Client: Which surface of the mRNA interferase HigB, from Pseudomonadota, does this nanobody cover?

Target: MHVITHARITEASQKWPHAQSALDGWYRIIKANDPKDFAAMKALFPAVDKVGKFYVFDIGGNKIRLIAVVMYKAKKVYIRHVLTHKEYDNENWKEG

Starting nanobody: EVQLVESGGGLVQAGGSLRLSCVASGIITNNNLLAWYRQPPGNERDWVATIFDDILDYADSVKGRFTVSRDNAKNTLYLQMNSLEPEDTATYYCWDDDTQIWGQGTLVTVSS

This is the structural model for those sequences.
Amino acid sequence: MHVITHARITEASQKWPHAQSALDGWYRIIKANDPKDFAAMKALFPAVDKVGKFYVFDIGGNKIRLIAVVMYKAKKVYIRHVLTHKEYDNENWKEG
Amino acid sequence: EVQLVESGGGLVQAGGSLRLSCVASGIITNNNLLAWYRQPPGNERDWVATIFDDILDYADSVKGRFTVSRDNAKNTLYLQMNSLEPEDTATYYCWDDDTQIWGQGTLVTVSS
């Protein structure tokens, strides 16, 4: 699948250098695979959660939450937010 | 049940411009993932552009020529098409990813 955009991963890696390897790992797995639904995505990322339309990926052993929308028909993943666990628990990211 | 209605298609000469509209029966917000697709005659439906919050994404074949936008107050998605080429001839569809609903389509014909 195509990630929109890789710049969000680069920015997050600069902000949290200790998470760079985990973020790169997530990016490579997404880029190398074409899951067709949530069940297929959960097979790739067993800790992934779906909150409404949002996919919430656990990056770096619960340090970072990557929030995305997945457009399976176009084979695209749109990164909405990359948050710390604390920022995610604050739930402001659910606001439009 | 959500419905999408495209309009603004027609015949245009190469190099011309056209603006397509897609009106949704339901409320759209910045959290809706909306897209344009097109189906050239005798071909599959191809992705053209996506708008989602502040994210704008375009197929390589239309970058720099097409602009996707929306007016949430009017529940309307737009596609501004500039520098049209005969290869842009297709039926254009809007897509709402949240509801998985297609519009009826609007035909764009670009003549040389």

Consultant: It covers strands bearing HigB's V69, M71 and Y78, bordered by positively charged K53, K73, K76 and R80. The structures are computed, so every effect on binding is a prediction, not a measurement. Numbering is sequential along each chain, without an antibody scheme.

Client: Round 1 edits the nanobody: L to T at position 33, F to I at 52, D to Y at 57 and W to F at 95. The originals touch target I4, V69, M71, K73, K76, Y78 and R80.

Consultant: Predicted binding is greatly reduced, with no reliable pose to explain why. The parent, meaning the best design so far, stays.

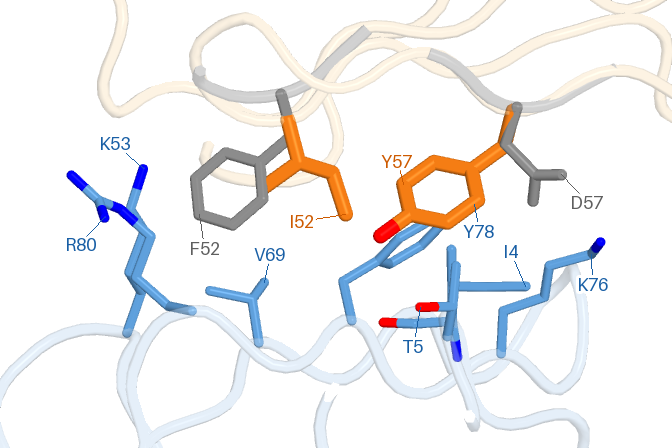
D to Y at 57 and F to I at 52, overlaid near target K76 and Y78, with old side chains gray, new ones orange and the target blue. The close-ups each come from a single predicted structure, whose polar contacts are dashed; the discussion ignores those that don't recur across predictions.

Client: Round 2 is F to Y at position 52, where F rests against target V69, Y78 and R80.

Consultant: Predicted binding is improved, making this the parent. Y52 meets target K53, V69 and R80; its hydroxyl probably suits that polar border.

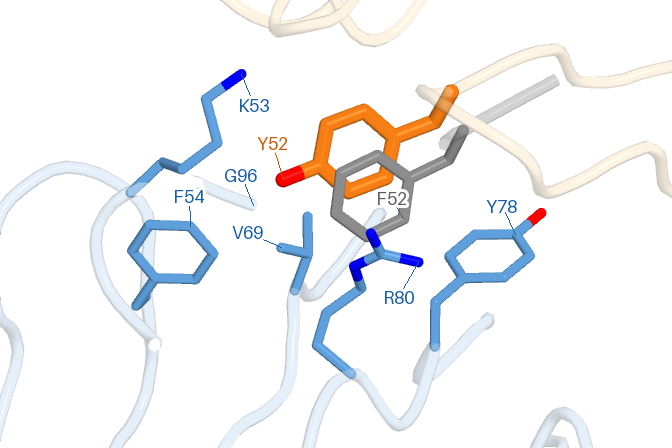
F to Y at 52, beside target K53, V69 and R80.

Client: Round 3 combines L to I at position 33, I to R at 55 and D to N at 57. L33 touches target M71, I55 touches Y78 and R80, and D57 engages I4, K76 and Y78.

Consultant: Predicted binding is sharply reduced, and placement is uncertain. Added positive charge may suit this basic surface poorly.

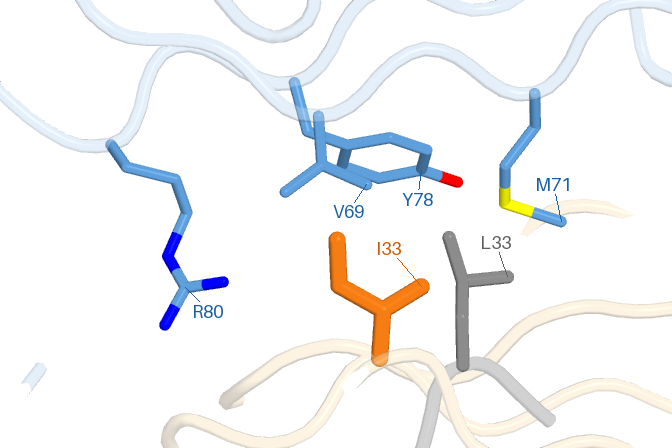
L to I at 33, near target M71 and Y78.

Client: Round 4 has D to S at position 53, D to T at 97 and D to N at 98. D53 and D98 form salt bridges with target R80 and K53; D97 grazes V70 and M71.

Consultant: Predicted binding is reduced. Both bridges disappear, although N98 hydrogen-bonds to target K53. Losing the charge there may matter, but no edit is isolated.

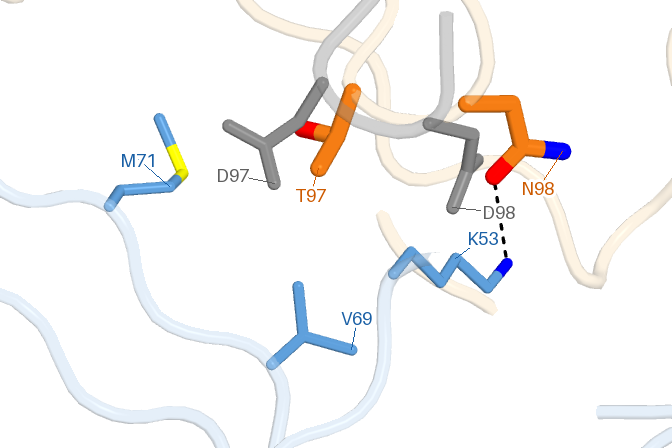
D to N at 98 and D to T at 97, overlaid near target K53 and M71.

Client: What about round 5: N to D at position 30, Y to W at 52, L to T at 56 and D to F at 97? Only Y52 has firm contacts, with target K53, V69 and R80.

Consultant: Predicted binding is greatly reduced, with no dependable structure to interpret.

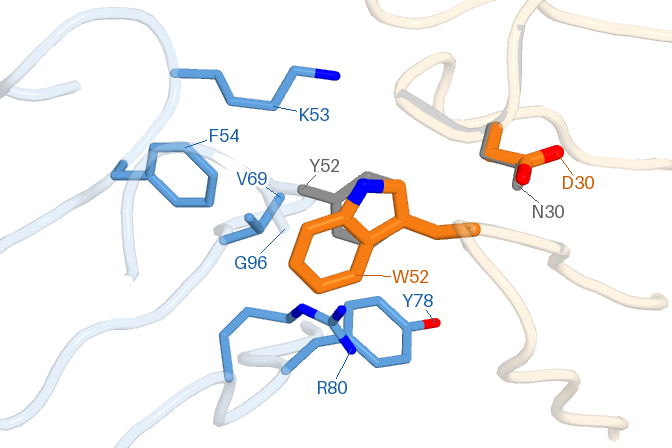
Y to W at 52 and N to D at 30, overlaid with target K53 and R80.

Client: Round 6 leaves N30 alone, repeating Y to W at position 52, L to T at 56 and D to F at 97 against the same contacts.

Consultant: Again predicted binding is greatly reduced and the pose unresolved, so these three edits suffice. Larger rings may crowd the interface.

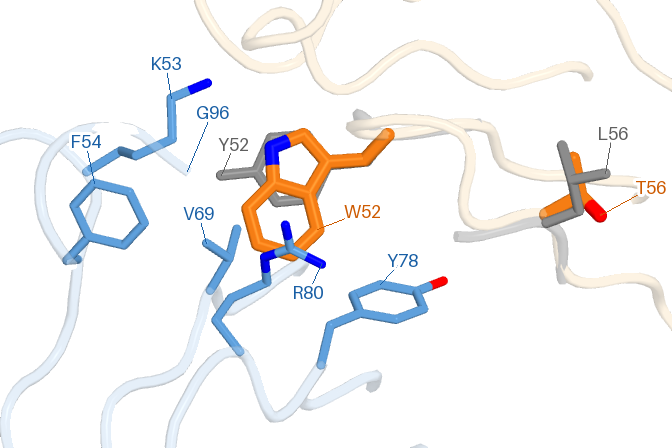
Y to W at 52 and L to T at 56, overlaid with target V69 and R80.

Client: Round 7 brings T to A at position 50, W to F at 95 and D to N at 97. T50 hydrogen-bonds to target Y78, W95 lies against K73, and D97 grazes V70 and M71.

Consultant: Predicted binding is improved, and all three carry forward. A50 and F95 make little contact, but N97 hydrogen-bonds to the target's V70 backbone and joins binder A35 and W47 against target M71. That closer fit may outweigh the losses.

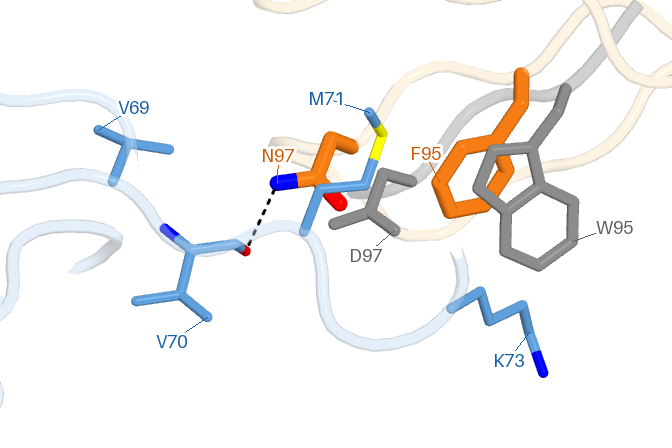
D to N at 97 and W to F at 95, near target V70, M71 and K73.

Client: Round 8 isolates D to S at position 53, the partner of target R80.

Consultant: Predicted binding is essentially unchanged, so the parent stays. S53 only brushes R80, suggesting that salt bridge is dispensable.

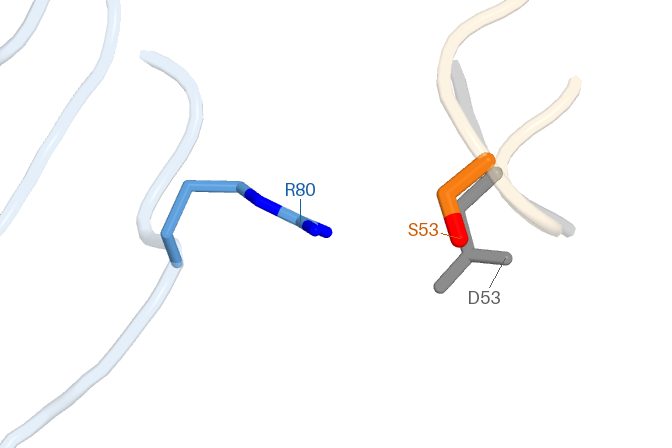
D to S at 53, beside target R80.

Client: And round 9, N to Y at position 97, where N holds target V70 and M71?

Consultant: Predicted binding is greatly reduced. Y97 touches target V69 and M71 but loses the backbone bond, and binder N31 loses its bonds to target K53 and E95. The ring is probably too bulky.

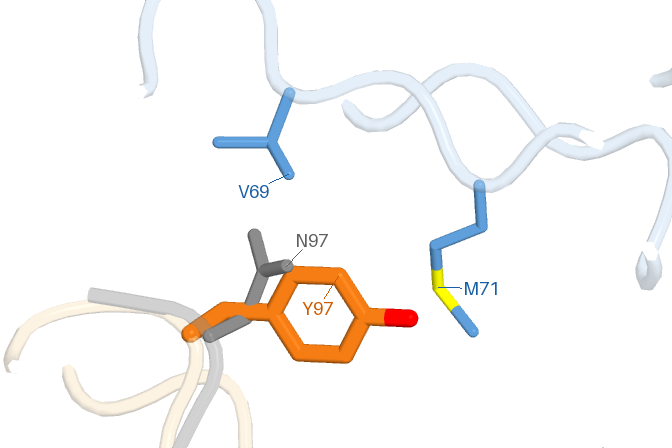
N to Y at 97, overlaid near target V69 and M71.

Client: Round 10 makes N to S at position 31, Y to F at 52, D to N at 57 and F to W at 95. N31 bonds to target K53 and E95, Y52 to R80, and D57 to K76 and Y78; F95 lacks a steady partner.

Consultant: Predicted binding is sharply reduced, without a trustworthy pose. Lost polar contacts are a possible cause.

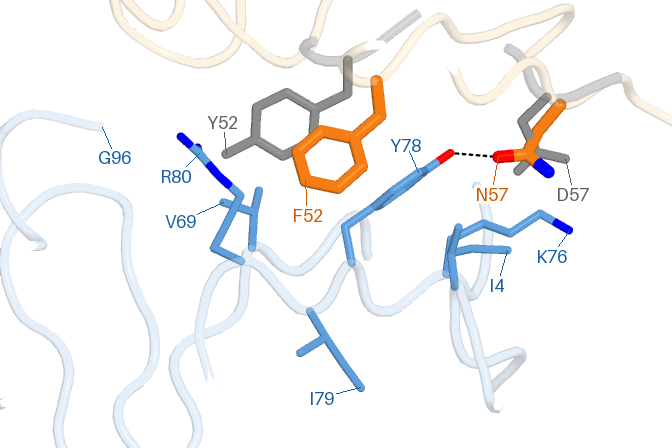
Y to F at 52 and D to N at 57, near target K76, Y78 and R80.

Client: Round 11 tries Y to W at position 52, L to T at 56, F to W at 95 and N to F at 97. Y52 touches target V69, Y78 and R80, N97 holds V70 and M71, and the others lack stable contacts.

Consultant: Predicted binding is greatly reduced. No clear pose emerges, though a ring at 97 echoes round 9.

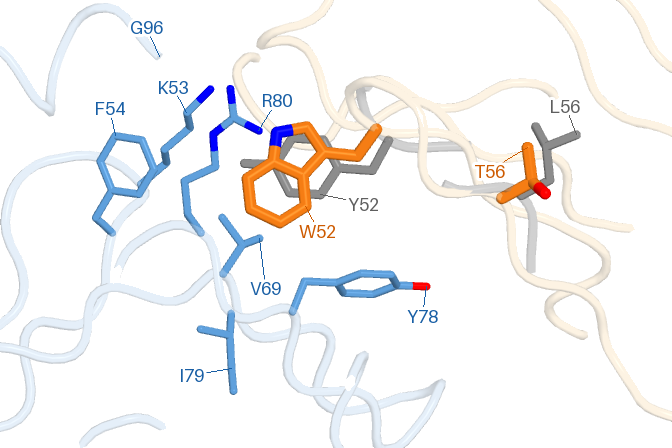
Y to W at 52 and L to T at 56, overlaid with target Y78 and R80.

Client: Round 12 has N to D at position 30, Y to W at 52, F to W at 95 and N to G at 97. Again, only Y52 and N97 engage HigB.

Consultant: Here too, predicted binding is greatly reduced and placement unreliable. Every W52 variant fares badly, but none tests it alone.

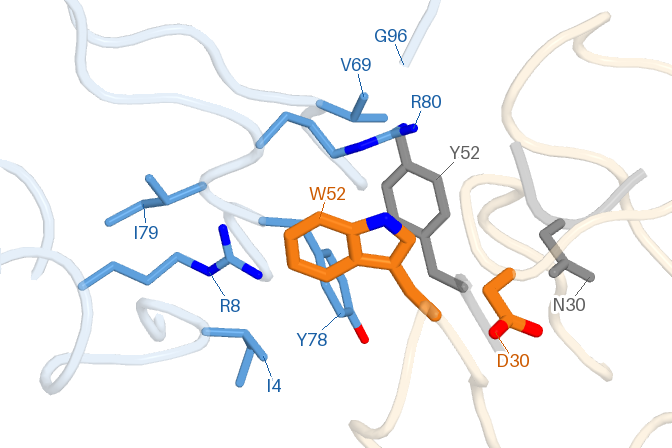
Y to W at 52 and N to D at 30, overlaid with target Y78 and R80.

Client: Round 13 uses L to I at position 33, Y to P at 52, I to V at 55 and N to Q at 97. Besides those Y52 and N97 contacts, L33 touches target M71 and Y78, and I55 touches I4.

Consultant: Predicted binding is reduced. The nanobody shifts, losing backbone bonds to target K53, V70 and E95, which new contacts apparently cannot replace.

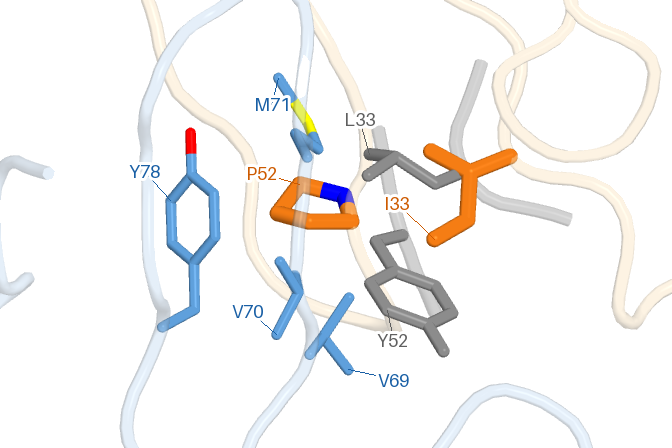
Y to P at 52 and L to I at 33, overlaid near target M71 and Y78.

Client: Round 14 combines A to T at position 50, Y to I at 52, I to T at 55 and N to Q at 97. A50 grazes target M71 and Y78; the others sit as before.

Consultant: Predicted binding is sharply reduced. T50 bonds to target Y78 and Q97 keeps the V70 bond, but I52 retains only R80. Looser packing around target M71 and K73 may contribute.

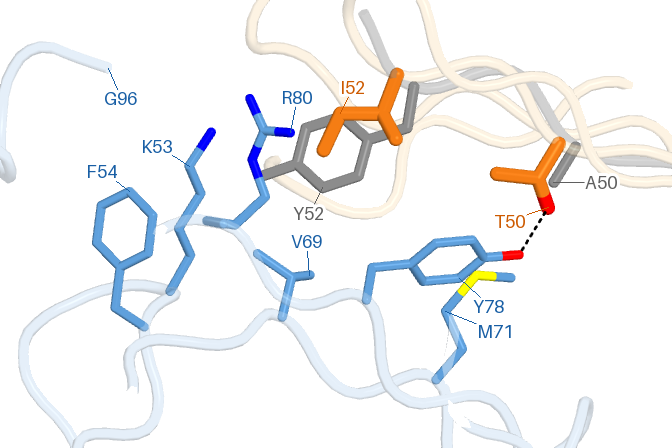
Y to I at 52 and A to T at 50, near target Y78 and R80.

Client: Round 15 brings N to H at position 32, Y to I at 52, D to L at 53 and I to G at 55. N32 brushes target K53, Y52 and D53 bond to R80, and I55 touches I4.

Consultant: Predicted binding is reduced. L53 reaches target G96, but I52 touches only R80 and G55 has no steady partner. Leaving R80 without those polar bonds may be costly.

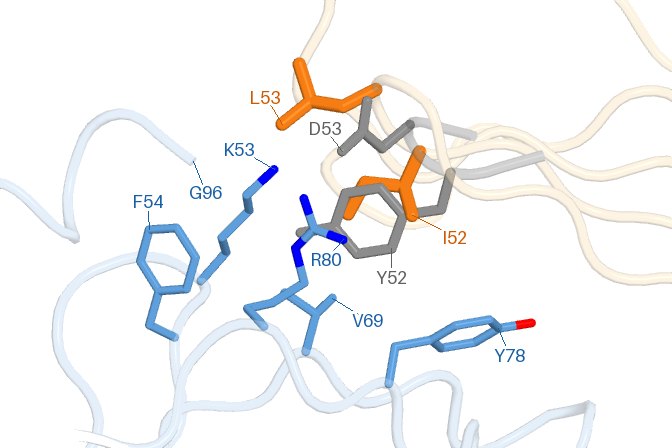
Y to I at 52 and D to L at 53, near target R80 and G96.

Client: Round 16 makes N to H at position 31, Y to I at 52, D to S at 53 and I to V at 55. N31 bonds to target K53 and E95; the others start as in round 15.

Consultant: Predicted binding is improved, giving a new parent. H31 keeps both bonds and adds packing against target E95 and G96. I52 covers V69, Y78 and R80, S53 hydrogen-bonds to R80, and V55 makes glancing contacts. The histidine may help, but the gain belongs to the combination.

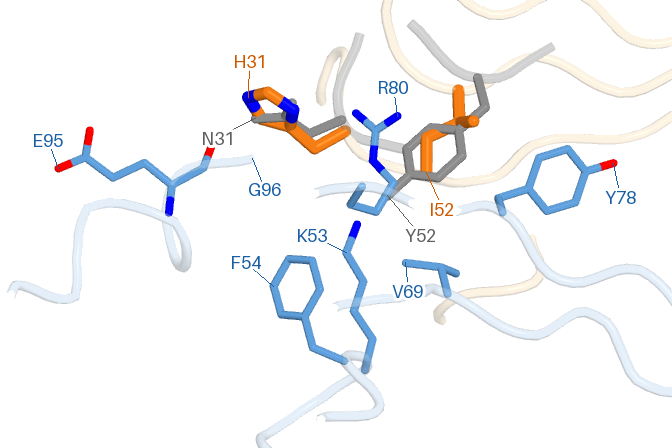
Y to I at 52 and N to H at 31, near target R80, E95 and G96.

Client: Round 17 is N to D at position 30, which has no lasting target contact.

Consultant: Predicted binding is about unchanged, probably because D30 also finds no partner. The parent stays.

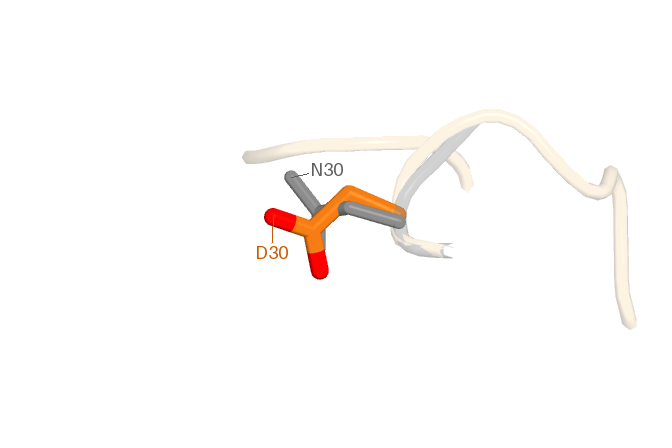
N to D at 30, with no target residue nearby.

Client: Which design is best overall?

Consultant: The round 16 design, whose predicted binding is greatly improved over the start. It carries H31, A50, I52, S53, V55, F95 and N97.

Final nanobody: EVQLVESGGGLVQAGGSLRLSCVASGIITNHNLLAWYRQPPGNERDWVAAIISDVLDYADSVKGRFTVSRDNAKNTLYLQMNSLEPEDTATYYCFDNDTQIWGQGTLVTVSS

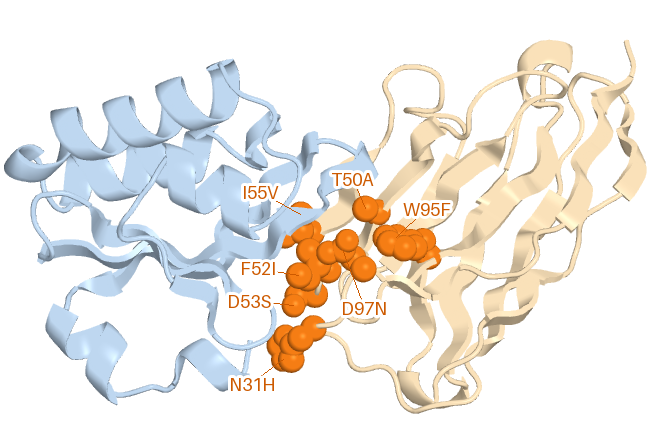
The final complex, with HigB pale blue, the nanobody pale orange and edited side chains as orange spheres.

Client: What does HigB want from a binder?

Consultant: The predictions favor hydrophobic cover over target V69, M71 and Y78, supplied by binder L33, A35, Y37, W47, I52 and F95. Around it, they favor polar partners: H31 and N97 bonding to target backbone, and acidic D57 and D98 facing target K76 and K53, although neither acid is edited alone. Position 53 accepts serine or aspartate beside target R80, while isoleucine at 52 depends on its accompanying edits.

They argue against a large ring at 97 and, less certainly, against tryptophan at 52 or removing the charges at 57 and 98.